# Side-chain swaps in a minibinder against glycerol acyltransferase

The target was glycerol acyltransferase from an Oscillospiraceae bacterium.

Target sequence: MAWFNQPLRPWVLSVFCERQSCFDQFYNYTFTVRFGFKRPLAAIISFPISFFVPALMRSTNVIPVYRQPRETIKTFRQSLEALAAGENLLISPDVDYANTSDEIGEVYDGFLSLEKHYYRTAKEHISFIPLHIDVNERRILVGSEIIFREDLNFREAKSEAAQRLRAEMDRLERDSAIT

Starting minibinder: GGEEEEAARAAARRRRRATREILSAFAPFYDVVVVENDEDALHAKTSPSRFIYIYHPPSPEFLVFFLLFN

A model of the two together, with the target as the first chain:
């Protein structure tokens, strides 16, 4: 099984996984606010996309991420099931990319808690690997792995891992700016 | 010393290979470049079998468009 693959389950906003919310996202934001299309054109494009995208999300086995806090247990459960099944995850910690960043530590608190639950059953650590996508140079920069320190309790280890993750993300961003 | 260092290098090679294979879905549009910190390599004592990749996409629909067009 060496090079044949380790399956990857990406976190994707739940709005892209349902037809109506997918239409609303593309129509009210992507094609209007971001692309500057007028409403009639945005509707014509968003309508067929609203059927294709949710089907694509199902076929790629994405893990939906919900904006409502009470629904985050679904994302966590699916994530833990994937890890237990031998799959890796691709996580984008921000739920609202148009307006986030001030509370990165709290966002990291969410997915870093996967380590606690996974370690309880599997008795091994997760390797958290920061990535930076350089769209202009078409490169994905891969940072150093981050593993929870075993000499700290969970709360302290999570806080330390979150700080290392932020520092590594900043380092990767600086490295992409140089090239 | 030397045996521990060799084990760390082997684990790093396996991790990098697995990462390139997993991220191959982004080919041919993106090259994967590993820019690890040597300090972390010196502190590695375990060889995890599960990876969580974390990134900040440039837009909410980035991955969706990428999957649509690839």
């Amino acid at each position: 099984m060496a090079w044949f693959n380790q399956p990857l389950r990406p976190w994707v906003l739940s709005v892209f996984c349902e037809r109506q919310s997918c239409f609303d996202q593309f129509y009210n934001y992507t094609f209007t606010v971001r692309f500057g299309f007028k409403r009639p054109l945005a509707a014509i494009i968003s309508f067929p996309i609203s059927f294709f995208v949710p089907a694509l999300m199902r076929s790629t086995n994405v893990i939906p991420v919900y904006r409502q806090p009470r629904e985050t247990i679904k994302t966590f459960r699916q994530s833990l099931e994937a890890l237990a099944a031998g799959e890796n995850l691709l996580i984008s910690p921000d739920v609202d990319y148009a307006n986030t960043s001030d509370e990165i530590g709290e966002v990291y608190d969410g997915f870093l808690s996967l380590e606690k639950h996974y370690y309880r059953t599997a008795k091994e650590h997760i390797s958290f690997i920061p990535l930076h996508i350089d769209v202009n140079e078409r490169r994905i920069l891969v940072g150093s792995e981050i593993i929870f320190r075993e000499d700290l309790n969970f709360r302290e280890a999570k806080s330390e891992a979150a700080q290392r993750l932020r520092a590594e993300m900043d380092r990767l961003e600086r490295d992409s700016a140089i090239t | 010393g030397g045996e521990e260092e060799e084990a760390a290098r082997a684990a790093a090679r396996r991790r990098r290979r697995a990462t390139r294979e997993i991220l191959s879905a982004f080919a041919p549009f993106y090259d994967v470049v590993v820019v690890e910190n040597d300090e972390d390599a010196l502190h590695a004592k375990t060889s995890p079998s599960r990876f969580i990749y974390i990134y900040h996409p440039p837009s909410p629909e980035f991955l969706v468009f990428f999957l649509l067009f690839n």

All structures and binding changes described here were predicted by a computational model, and none was measured.

## R17L

The first variant carried R17L, in the binder's first helix, and ranked about level with the starting sequence. Arginine had made no steady contact there, whereas leucine rested against target F4. A new hydrophobic contact did not by itself make a better design, and the starting sequence remained the working design.

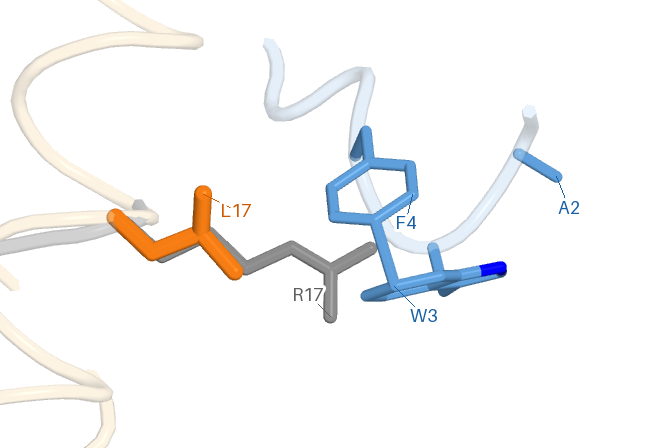
R17L beside target A2, W3 and F4, with the old side chain in gray, the new one in orange and target residues in blue. Throughout, dashed lines are the polar contacts of just the one model drawn; the text goes by what most predictions agree on, which may be fewer bonds.

## Y30H

Y30H, in the loop before the binder's first strand, was predicted to diminish binding. Tyrosine had lain against target I133, R138, R139 and I140. Histidine kept only R138, forming a backbone hydrogen bond to it as binder D31 lost its own. Binder F29 picked up contacts in this patch, but apparently could not make up for the smaller, more polar ring. Y30 stayed.

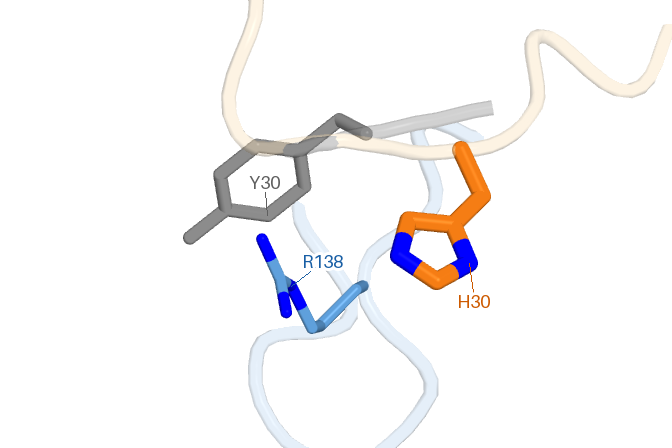
Y30H near target R138, with the old binder laid onto the new pose.

## L68V

Shortening a side chain in the binder's second helix with L68V left predicted binding essentially unchanged. Leucine had touched target V53 and L56, while valine touched F52 and L56. One hydrophobic contact seems to have stood in for another, and the swap was not kept.

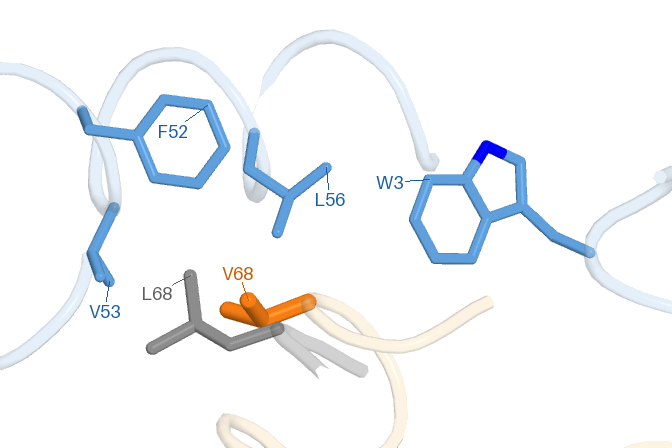
L68V among target W3, F52, V53 and L56.

## Y53N

The Y53N variant was inferior by the score. This position lay in the binder's second strand, its backbone hydrogen-bonded to target L89 and I91. Asparagine preserved those bonds and still met target L90 and L131, but no longer reached L8 or I129. A short polar side chain probably covered this hydrophobic surface less well than a ring, so strand pairing alone did not suffice.

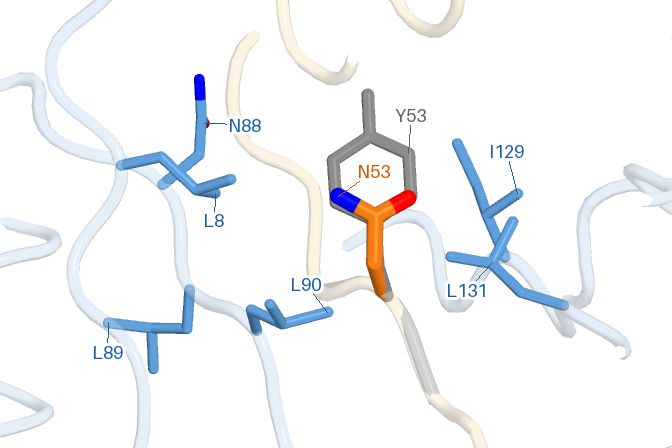
Y53N with target L8, L90, I129 and L131.

## F65W

F65W, in the binder's second helix, was predicted neither to improve nor to impair binding. Tryptophan met the same target residues as phenylalanine: F26, T30, F31 and F35. This largely aromatic patch accommodated the bigger ring without offering it a new partner, and the working design kept F65.

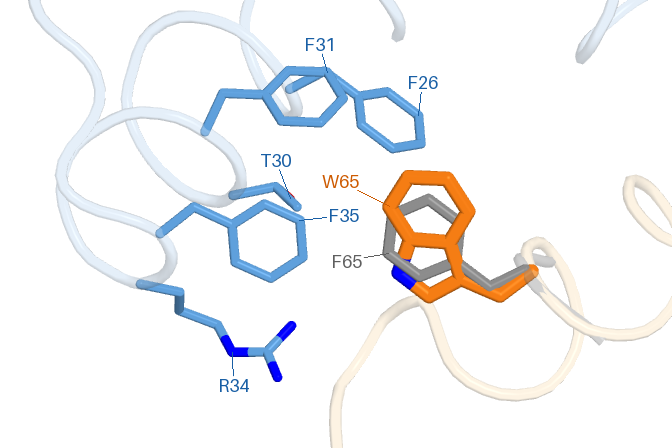
F65W next to target F26, T30, F31 and F35.

## F65L

A smaller residue at the same position, F65L, also ranked alongside the working design and was not adopted. Leucine held on to target F26 but gave up T30, F31 and F35, while binder S59 gained a contact with target R34. Together with the tryptophan result, this suggested that the site accepted hydrophobic side chains of quite different sizes.

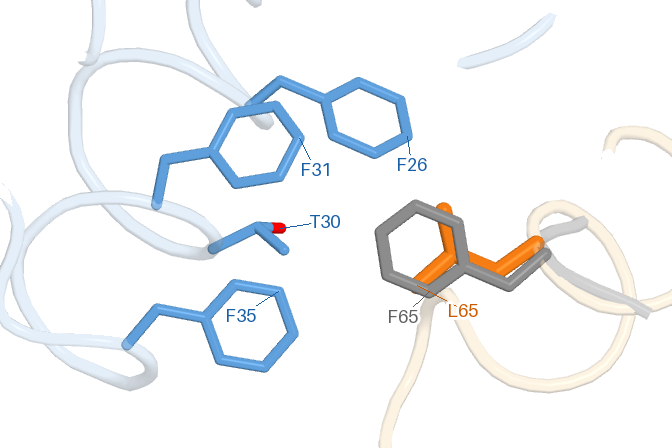
F65L shown with target F26, T30, F31 and F35.

## R50D

Reversing a charge at the start of the binder's second strand, R50D, was predicted to impair binding. Arginine had stretched along target L83, G86 and Y118, hydrogen-bonded to the L83 backbone, and paired its own backbone with target S127. Aspartate contacted only Y118, to which it made a hydrogen bond. Binder P48 also lost target S127 and I147, so the longer side chain may have helped seat this end of the strand.

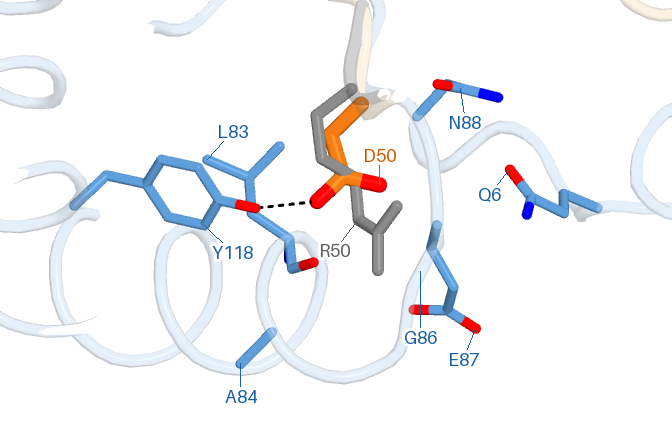
R50D near target L83, G86 and Y118.

## D31I

D31I, in the binder's first strand, ranked far lower than the working design. Aspartate's contacts had been backbone hydrogen bonds to target R138 and I140. Isoleucine touched those residues and R139 but lost the bonds, with binder V32 pairing to R138 instead. Farther away, the salt bridge from binder R15 to target E145 disappeared. The swap appeared to disturb the strand's alignment, with effects well beyond its own position.

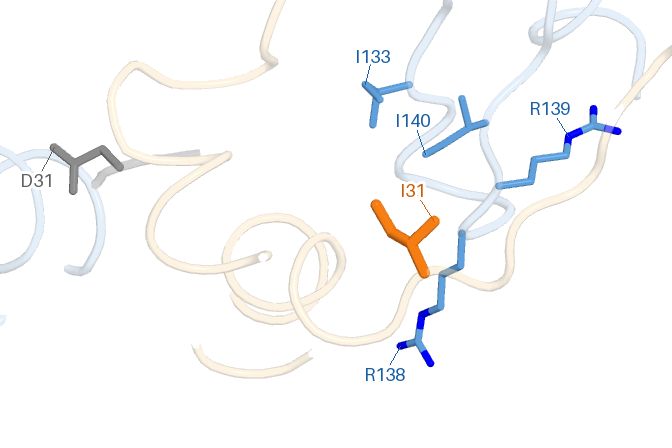
D31I beside target I133, R138, R139 and I140, with the old binder superimposed on the new pose.

## N37M

By the score, N37M was equivalent to the working design. This binder loop residue hydrogen-bonded through its backbone to target S144, as methionine could equally do. The longer side chain added a contact with target R171 without evident benefit, and N37 was retained.

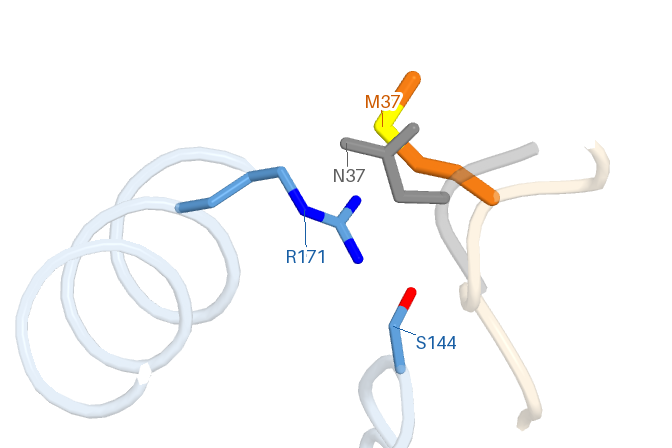
N37M with target S144 and R171.

## Y53F

Removing a hydroxyl from the binder's second strand with Y53F made little difference to predicted binding. Phenylalanine reproduced tyrosine's contacts with target L8, L90, I129 and L131, along with the backbone pairing. Set beside Y53N, this pointed to the ring as the useful part of tyrosine. The working design did not change.

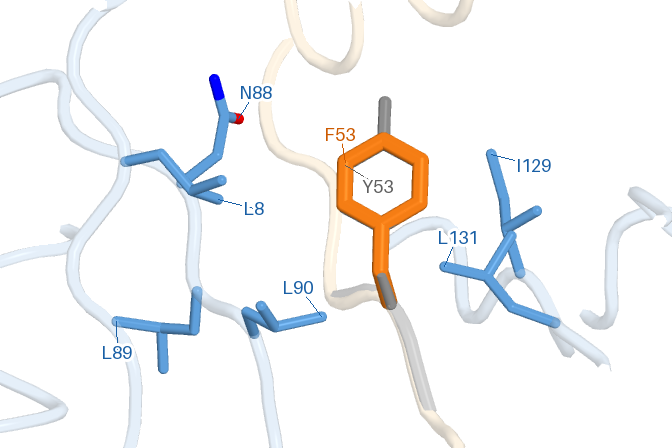
Y53F among target L8, L90, I129 and L131.

## Y55F

Y55F, farther along the same binder strand, ranked about the same as well. Phenylalanine still lay against target L90, S92, L131 and I133, and kept the backbone hydrogen bond to I91 while losing its other contact with that residue. The hydroxyl again seemed dispensable, but Y55 stayed in place.

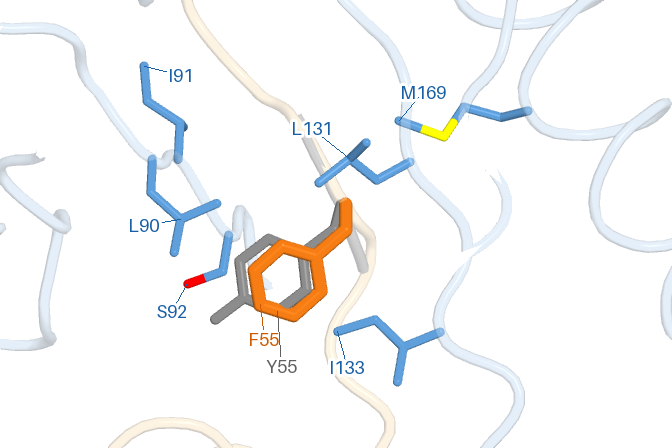
Y55F with target L90, I91, S92, L131 and I133.

## Y53W

Y53W was predicted to boost binding, and this variant became the working design. Tryptophan preserved the second strand's backbone bonds and the contacts with target L8, I129 and L131, exchanging L90 for N88. Elsewhere, binder L23, H56 and E61 settled against target I140, Y108 and F26, respectively. The broader ring may have suited this mostly hydrophobic surface, although the contacts did not separate that effect from the distant adjustments.

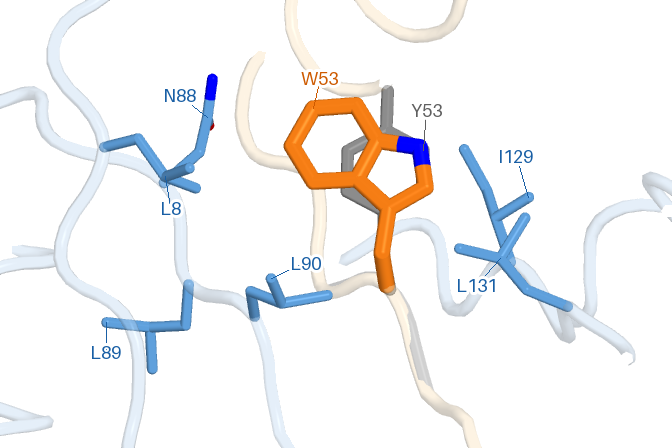
Y53W beside target L8, N88, L90, I129 and L131.

## Y30R

Made on the W53 design, the loop swap Y30R was predicted to diminish binding sharply. Arginine lost tyrosine's packing against target I133, R138, R139 and I140, and made only a backbone hydrogen bond to R138. Binder D31 lost its bond to that residue, just as with histidine. Both results suggested a need for tyrosine's broad ring, and a positive charge near the target's arginines may have added to the cost here.

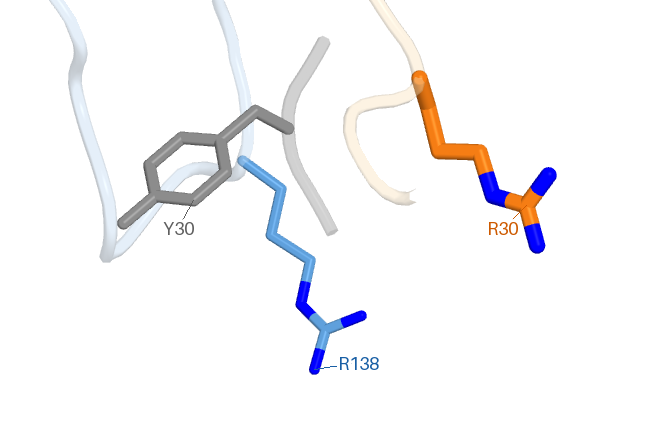
Y30R near target R138, with the old binder overlaid on the new pose.

## D31L

The D31L variant was far inferior by the score and was discarded. Leucine touched target R138 and I140 but lacked aspartate's backbone bonds to them, and binder R15 again lost its salt bridge to target E145. Since leucine and isoleucine branch at different points, isoleucine's particular shape was an unlikely explanation. More plausibly, small, polar aspartate supported a backbone arrangement that bulky hydrophobic residues did not.

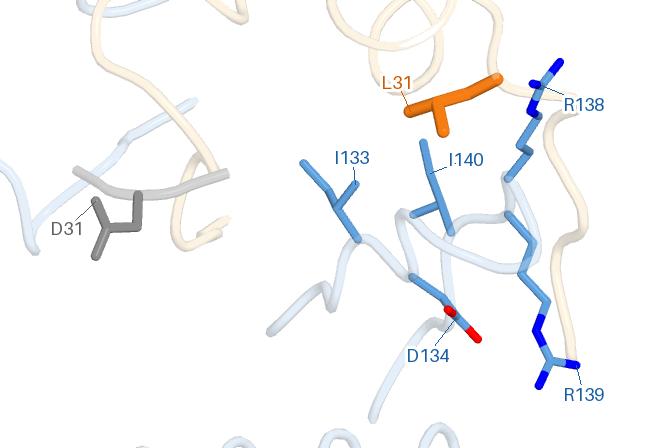
D31L beside target I133, R138, R139 and I140, with the old binder laid onto the new pose.

## V35D

V35D, in the loop after the binder's first strand, ranked higher and joined W53 in the working design. Valine had rested on target L141, with backbone hydrogen bonds to V142 and R171. Aspartate left L141, kept the V142 bond, touched target G143, hydrogen-bonded to S144 and formed a salt bridge with R171. These polar partners probably outweighed any repulsion from nearby target E168, which shared its negative charge.

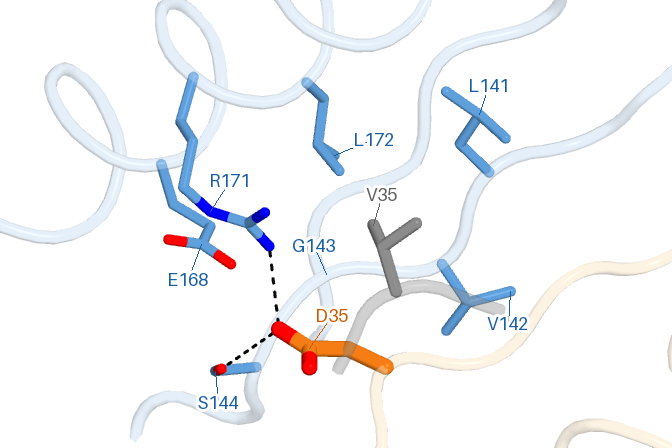
V35D among target L141, V142, S144, E168 and R171.

## W53Y

Restoring the binder's original tyrosine with W53Y left predicted binding about where it was. The ring traded target N88 back for L90, keeping L8, I129, L131 and the strand pairing. Tryptophan's earlier advantage therefore did not reappear with D35 present, and the contacts did not explain why. W53 stayed, though the case for an aromatic ring was firmer than the case for tryptophan itself.

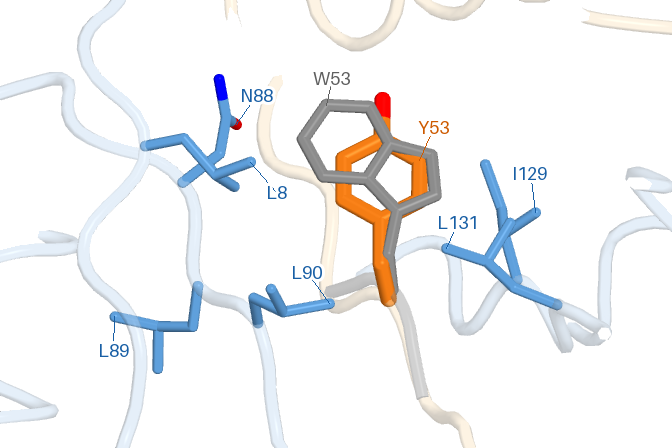
W53Y with target L8, N88, L90, I129 and L131.

## E61D

E61D, in the binder's second helix, was predicted to impair binding. The shorter acid still touched target F16, hydrogen-bonded to T30 and formed a salt bridge with R34, but no longer reached target F26. Elsewhere, binder F26 lost target L8 and L90, and binder D35 lost its backbone bond to target V142. With the charge conserved, reduced reach or these wider shifts were the likelier cause. E61 was kept.

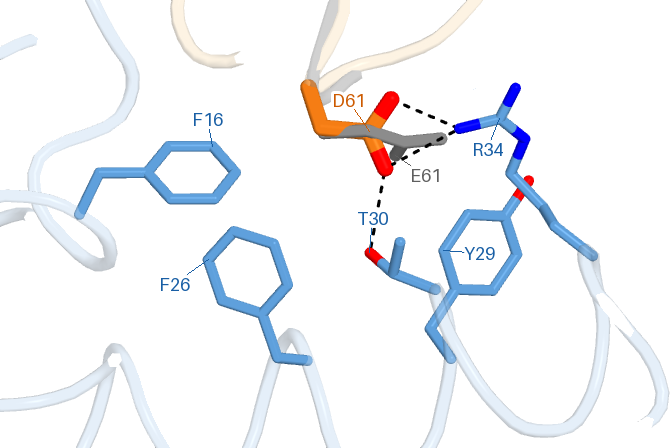
E61D next to target F16, F26, T30 and R34.

## The final design

The best design combined Y53W and V35D. It ranked far higher than the starting minibinder, and its interface was predicted with confidence.

Final sequence: GGEEEEAARAAARRRRRATREILSAFAPFYDVVVDENDEDALHAKTSPSRFIWIYHPPSPEFLVFFLLFN

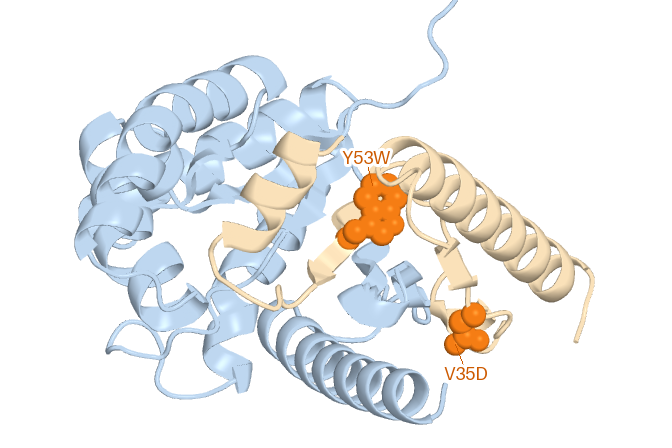
The whole final complex, with the target in pale blue, the binder in pale orange and the side chains that differ from the start as orange spheres.

## What this target wants from a binder

The predictions favored backbone pairing supported by well-matched side chains. Binder residues 50 to 55 ran between target segments L89 to I91 and S127 to L131. There, position 53 did best with an aromatic ring, possibly tryptophan, and position 50 preferred long arginine to aspartate. Position 55 accepted tyrosine or phenylalanine. Binder I52 and I54 made broad hydrophobic contacts but were never varied.

Along target R138 to S144, the predictions favored tyrosine at binder position 30 for packing, aspartate at 31 with its backbone pairing intact, and aspartate at 35 to meet target S144 and R171. In the binder's second helix, glutamate was preferred at 61, where it reached both target R34 and F26. Positions 65 and 68 tolerated the hydrophobic alternatives tried, and added contacts at 17 and 37 brought no predicted gain.

The swaps most strongly disfavored were bulky hydrophobic residues at binder position 31 and arginine at 30. The predictions also argued against histidine at 30, a short polar residue at 53, and aspartate at 50 or 61.